# Substitutions in a profilin minibinder

The target is profilin from Osteoglossocephalai.

Target sequence: MNQFHNLINDCLIDTKHVESAAILVAKTATVTAASARFQVLPSQAQMFVDAFKNTTLTRERGFHFQDKAYACVRADRNSIYCKYATRGLIMVKTALYIIVATYNDSMYPSVCVEAVEKLAVYLKEKGK

Starting binder: MKKKISKEKRKKKREKIVKLFKKLAKRYGVPESEKLLDAFMLEFDDELFASDDLSDESLEEIYEKFEEEMRRRRRRRRRR

In silico complex, binder last:
């Protein structure tokens, strides 16, 4: 709970290109940590896990979250990038976790993606 | 039939975009990856892709945005 809050803040929020972020335990679909004011309901956490179960379907149908129908730009085994107008939703899966991040219209999507993927690599290198 | 034609046009559209991306990645010394291309694609308006075809104006807009992103990445990497 506590060490993942530091990772979210230091690696994601402090870049200024991530609006909200959470880290989930992939096996149980539970939120381990989330940035301030980012509320992820248990049913929503399960939806993030389920999005990786059939990535072809996710790529084709997109992803609905908090009343936005995000269009999928990328969906593979470990990375799902989605957008809704100038806002976006990035999901990256590691062995044990899923990192979820959003960006808004004042942020560069490619910088948000880079930050999330970099944190995912860090976790994978730690066997997580 | 109509879906089949649209699918083939979307494939050709993506092939043109990949070609531009690879050219710019080589020019700016940025390692190519599909993840990086897809991250760049997040910045484009949906209406840019509303039709099955890419106009020359649309391709030029894509080229300019890719180039801007490549320059930004180059500057971040080589500041010191």
């Amino acid at each position: 709970m506590n060490q993942f809050h530091n990772l979210i803040n230091d690696c994601l929020i402090d870049t200024k290109h991530v609006e909200s972020a959470a880290i989930l335990v992939a096996k149980t679909a539970t939120v381990t940590a989330a940035s301030a004011r980012f509320q992820v309901l248990p049913s929503q956490a399960q939806m993030f896990v389920d999005a990786f179960k059939n990535t072809t379907l996710t790529r084709e149908r997109g992803f609905h979250f908090q009343d936005k129908a995000y269009a999928c730009v990328r969906a593979d085994r470990n990375s799902i990038y989605c957008k809704y107008a100038t806002r976006g939703l990035i999901m990256v899966k590691t062995a044990l976790y899923i990192i979820v991040a959003t960006y808004n219209d004042s942020m560069y999507p490619s910088v948000c993606v880079e930050a999330v993927e970099k944190l995912a690599v860090y976790l994978k290198e730690k066997g997580k | 039939m109509k879906k089949k034609i649209s699918k083939e046009k979307r494939k050709k559209k993506r092939e043109k975009i990949v070609k531009l991306f690879k050219k710019l990645a080589k020019r700016y010394g940025v390692p190519e990856s599909e993840k990086l291309l897809d991250a760049f694609m997040l910045e484009f308006d949906d209406e840019l892709f509303a039709s099955d075809d890419l106009s020359d104006e649309s391709l030029e807009e894509i080229y300019e945005k890719f180039e801007e992103e490549m320059r930004r990445r180059r500057r971040r990497r080589r500041r010191r």

All structures and effects on binding here are computed predictions, not measurements.

## Step 1: K35R+R76K

On binder helix 2, K35 packs against target R74 and forms a salt bridge with E117; on helix 4, R76 pairs with target E114. The predicted consequence for binding is a loss, so the start remains the working design. Both bridges survive and R35 also reaches target Y81, leaving the loss unexplained.

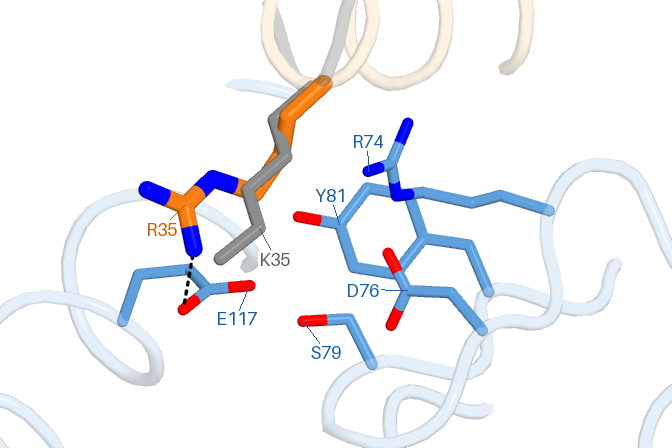
K35R near target R74, Y81 and E117, with the old side chain gray, the new orange and the target blue. Throughout, dashed lines are the polar contacts of just the one model drawn; the text counts only contacts that most of the models share.

## Step 2: E43V+F44D

Binder E43 rests on target P109, and the backbone of loop residue F44 hydrogen-bonds to target K83. Computationally, the variant binds far worse and is dropped. No reliable pose emerges; perhaps the phenyl ring helps position that backbone.

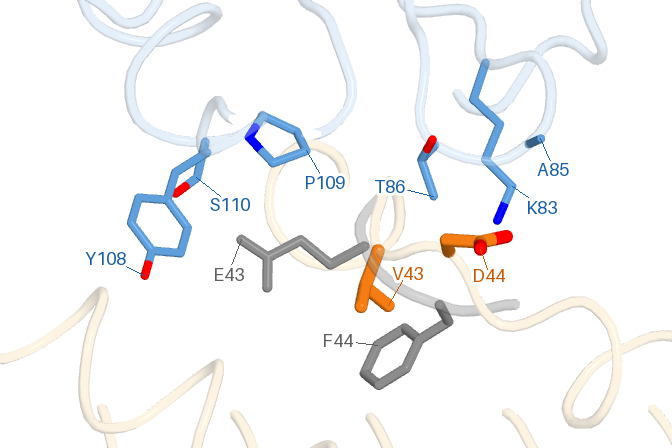
E43V+F44D near target K83 and P109.

## Step 3: E34D+F44N

Binder E34 grazes target R74, while F44 supplies the backbone bond to K83. In a word, the prediction is worse, and by far; the pair is discarded. Placement is again uncertain, making the polar replacement of F44 a shared suspect.

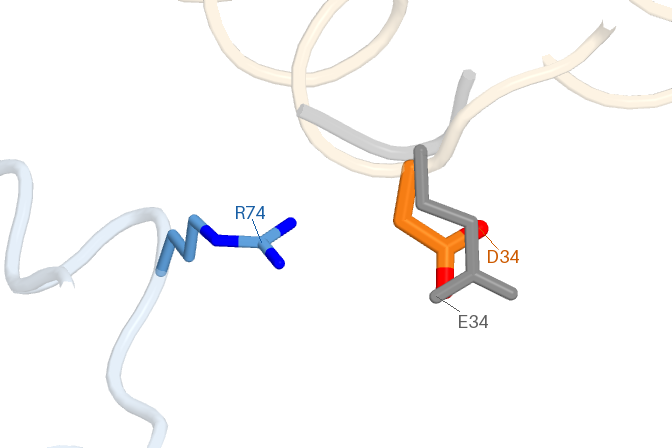
E34D near target R74.

## Step 4: E43V+R72D

Binder E43 contacts target P109, and R72 on helix 4 lies against target Y108. The modelled effect is a loss, and neither substitution stays. V43 keeps its contact, but D72 disengages and the pose shifts, separating binder F40 and E69 from target S110, and binder R76 from E114. Aspartate may be too short for Y108.

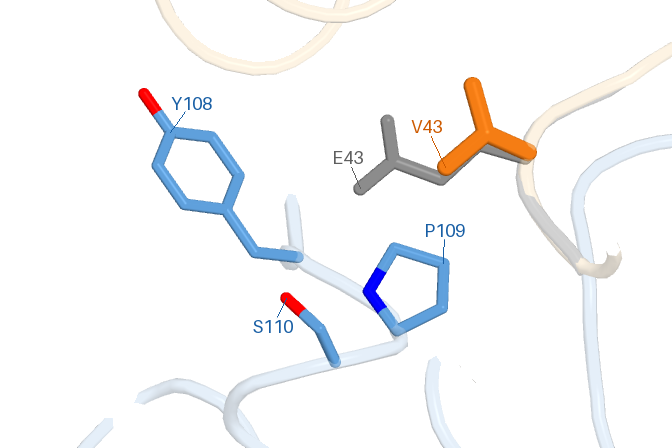
E43V near target Y108, P109 and S110.

## Step 5: D38P+R72L

Binder D38 packs against target R74 and Y81, pairing with the arginine's charge; R72 meets Y108. Predicted binding compares very unfavorably with the working design, which stands. The model cannot place the binder confidently. Proline removes the charge and probably distorts helix 2, though R72L may contribute.

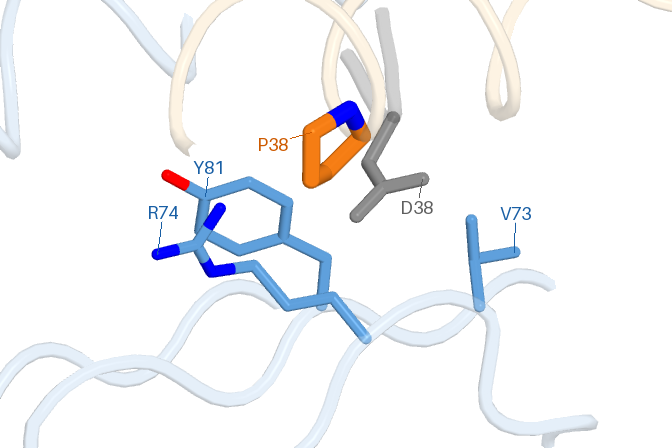
D38P near target V73, R74 and Y81.

## Step 6: K3A+R76Y

K3, on binder helix 1, has no lasting target contact, while R76 bridges to target E114. The computed verdict is better, and this becomes the working design. A3 stays clear of the target and Y76 packs on target V111. Binder L36 now meets target E114, while binder L42 leaves K83. Covering valine with an aromatic ring plausibly outweighs the lost bridge, although K3A is not tested separately.

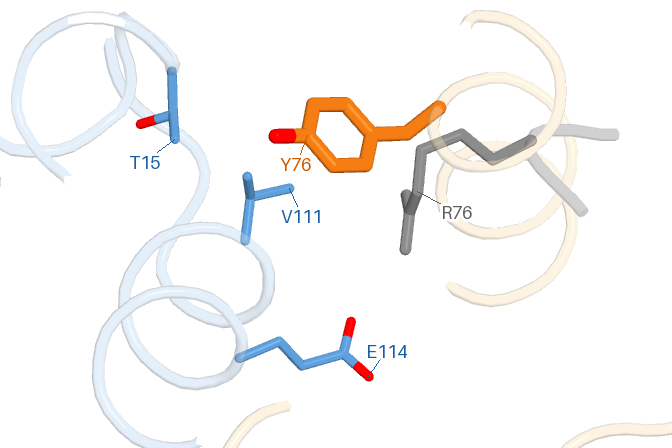
R76Y near target T15, V111 and E114.

## Step 7: R73K+R80Y

Binder R73 forms a salt bridge with target E114, and R80 sits near the like-charged target K118. The expected consequence is a large loss, so the pair is dropped. K73 keeps the bridge and Y80 makes no stable contact. Binder L36 leaves target E114, which may matter, but the contacts hardly explain so large a fall.

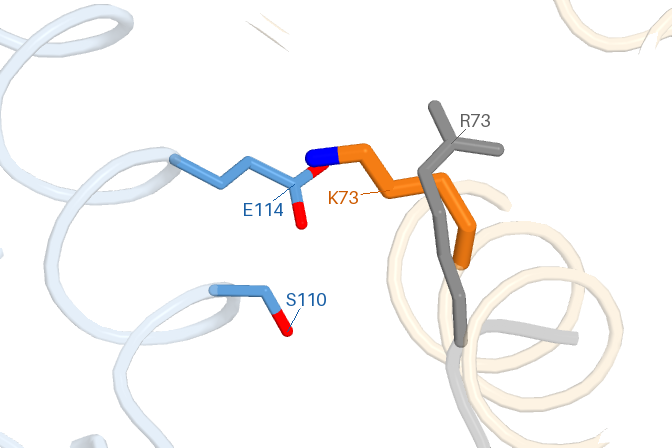
R73K near target S110 and E114.

## Step 8: M41V+F49I

Binder M41 brushes target V73 and K83, and F49 on helix 3 packs against V73. Computationally, this variant binds much less favorably and is set aside. No dependable pose results. Both new side chains branch at the beta carbon, which may strain their helices.

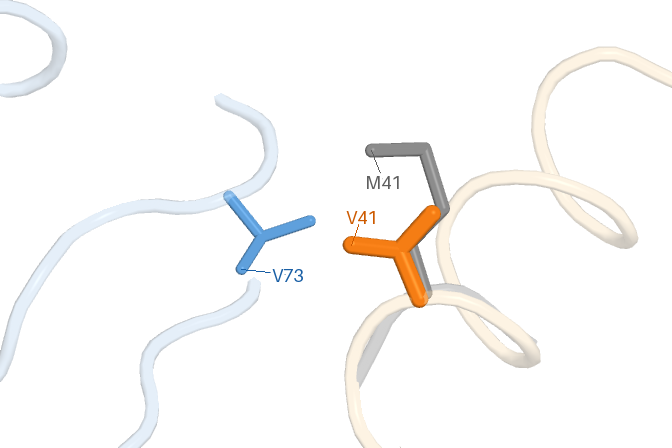
M41V near target V73.

## Step 9: E34V+L42M

Binder E34 skims target R74, while L42 nestles among target V73, Y81 and P109. I would sum up the prediction as far worse; the working design stays. V34 still skims R74. M42 leaves P109, reaches target C82, I90 and Y103, and bonds to K83 through its backbone. These added contacts do not explain the loss, which could come from either substitution.

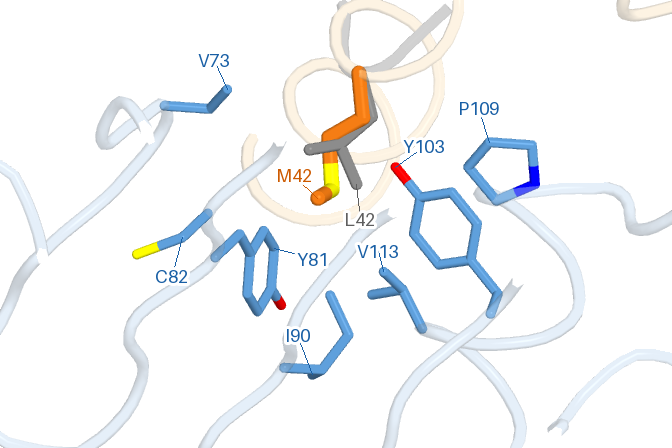
L42M among target V73, Y81, C82, I90 and Y103.

## Step 10: R72Q+R73H

Binder R72 lies on target Y108, and R73 pairs with target E114. The predicted result is a loss, and both arginines are retained. Q72 still meets Y108, joined by binder E68 and E69. H73 touches E114 without a salt bridge, and binder L36 withdraws. Largely neutral histidine probably suits this acidic partner less well.

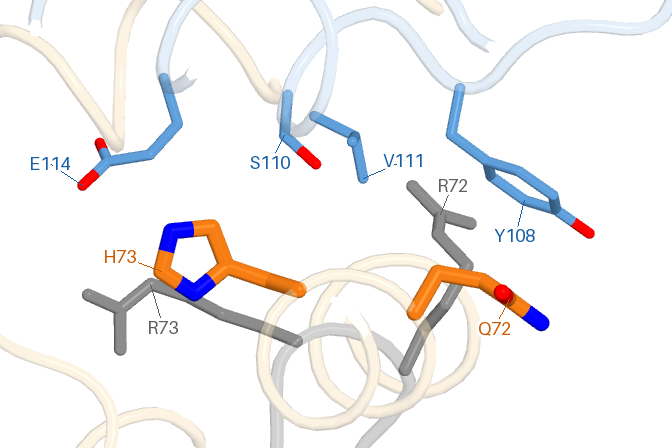
R72Q+R73H near target Y108 and E114.

## Step 11: D38T+D46I

Binder D38 and D46 form salt bridges with target R74 and K83, respectively. In the model, binding compares very poorly with the working design, and the variant is dropped. Its pose is unresolved, plausibly because neither basic target residue keeps its acidic partner.

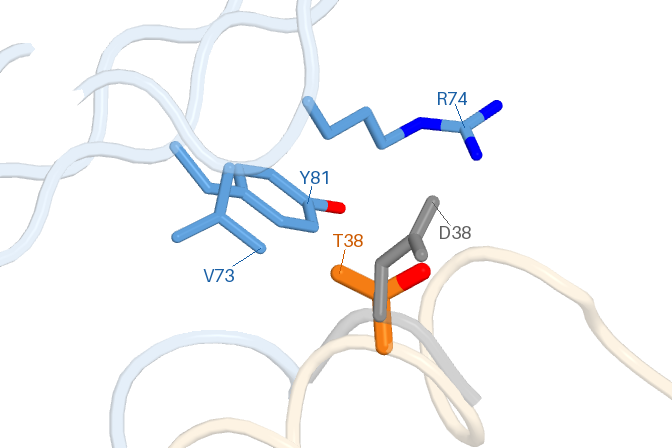
D38T near target V73, R74 and Y81.

## Step 12: E34R+R80D

Binder E34 lightly touches target R74, and R80 lies near target K118. The short version of the prediction is much worse, so neither is adopted. R34 and D80 only graze those residues, and binder L36 loses target E114. Reversing the charge at 80 creates no salt bridge, while R34 may be repelled by R74.

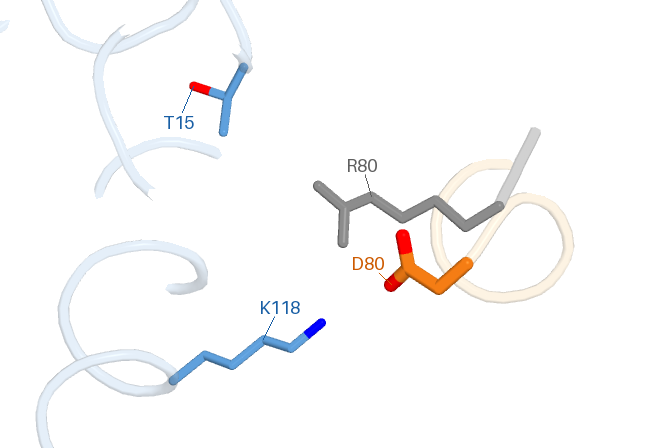
R80D near target T15 and K118.

## Step 13: F49L+E69Q

Binder F49 packs on target V73, and E69 hydrogen-bonds to target S110. The computed consequence is a large gain, making this the working design. L49 now packs against target K83, while Q69 only brushes S110. Leucine may fit the lysine's aliphatic stem well, and glutamine may ease repulsion near target E114, but their contributions cannot be separated.

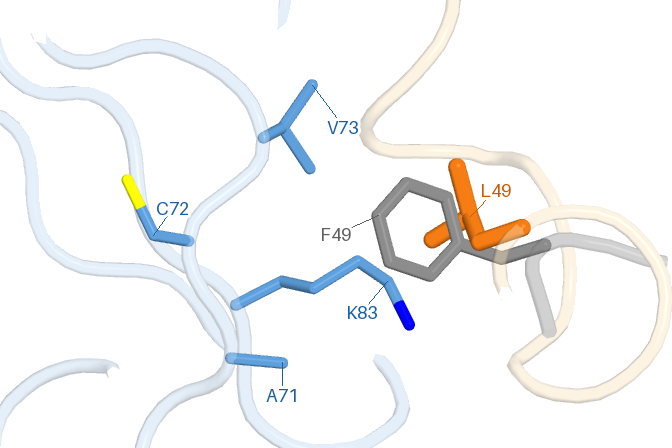
F49L near target V73 and K83.

## Step 14: E32A+D38G

Binder loop residue E32 has no persistent target contact; D38 engages target R74 and Y81. Computationally, the pair binds far less favorably and is discarded. A32 remains detached, and G38 loses the bridge and most packing. Binder K35, L36 and L42 also lose target R74, E114 and Y103, respectively, suggesting wider loosening.

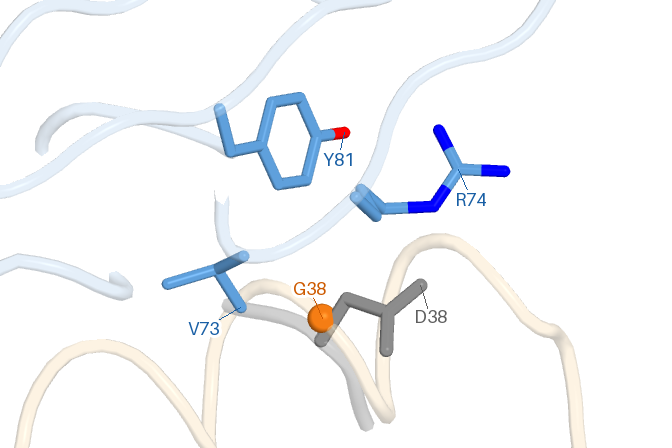
D38G near target V73, R74 and Y81.

## Step 15: D38G+R72K

Binder D38 bridges to target R74, and R72 rests on target Y108. In a word, the forecast is worse, leaving the working design unchanged. K72 preserves its packing, but G38 makes only glancing contact and binder K35 again leaves R74. A new backbone bond between binder E34 and target R74 apparently cannot replace the aspartate.

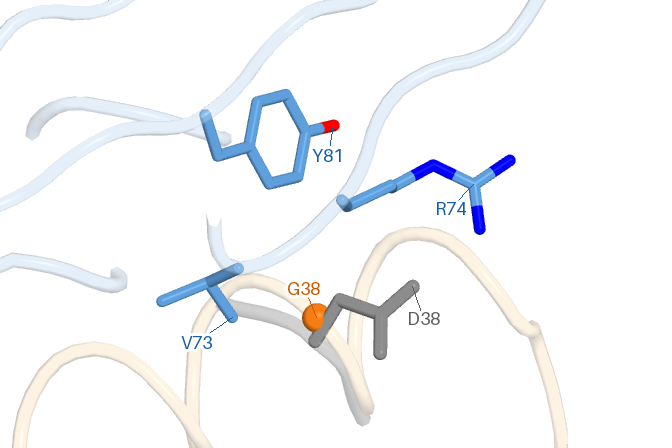
D38G beside target R74 and Y81.

## Step 16: K35E+R72E

Binder K35 pairs with target E117 and packs on R74, while R72 contacts target Y108. The predicted effect is a large loss, and the pair is dropped. E35 gains a bridge to R74 but faces the like charge of E117, and E72 scarcely reaches Y108. Repulsion and weaker packing probably outweigh the new bridge.

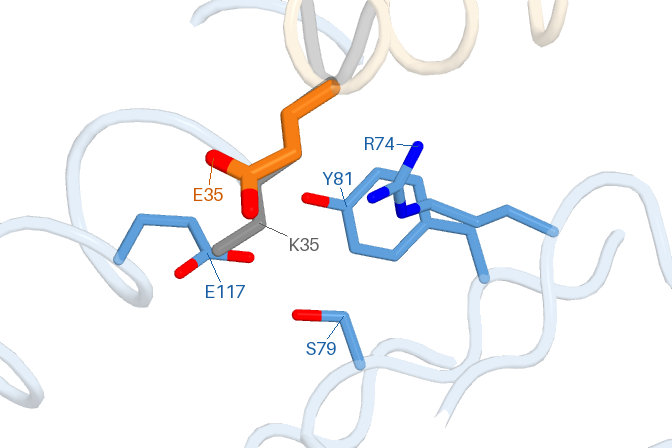
K35E near target R74 and E117.

## Step 17: D46W+L49P

On binder helix 3, D46 pairs with target K83 and L49 packs against it. Modelled binding compares unfavorably with the working design, which is kept. W46 only grazes K83 and P49 loses contact. The missing charge and a proline-disturbed helix are both plausible causes.

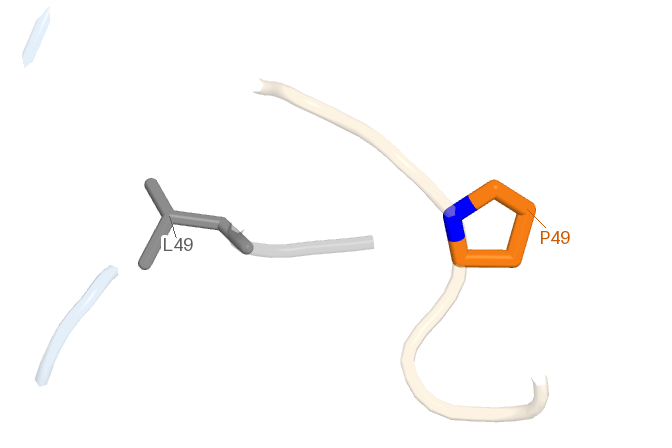
L49P with the old binder laid onto the new pose and no target residue close enough to draw.

## The design with K3A+F49L+E69Q+R76Y

The best design comes from step 13. It has a confidently modelled interface and is predicted to bind far better than the start.

Final binder: MKAKISKEKRKKKREKIVKLFKKLAKRYGVPESEKLLDAFMLEFDDELLASDDLSDESLEEIYEKFEEQMRRRRRYRRRR

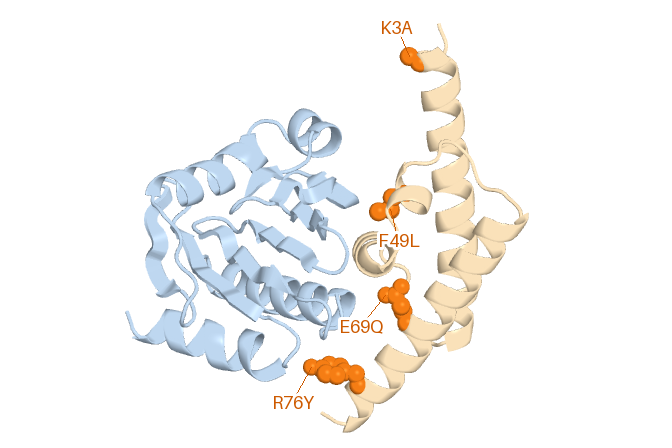
The final complex, with the target pale blue, the binder pale orange and the substituted side chains as orange spheres.

## What the predictions favor

Binder helix 2 carries the core. L42 sits among target V73, Y81, C82, Y103 and P109, while the small A39 meets target S110 and V113. Binder L36, F40 and E43 pack on target E114, S110 and P109, respectively.

Around this core, the predictions favor complementary charges: aspartates at binder 38 and 46 for target R74 and K83, lysine at 35 for E117, and arginine at 73 for E114. They also favor keeping F44, whose backbone bonds to target K83, and R72 against target Y108. The gains come with tyrosine at 76 over target V111, leucine at 49 against K83 and neutral glutamine at 69.

The predictions argue against removing D38, polar residues at 44, acids at 35 or 72, and prolines in the contacting helices. Even conservative swaps and added contacts can accompany predicted losses. Because every step pairs substitutions, each single-position preference remains an inference.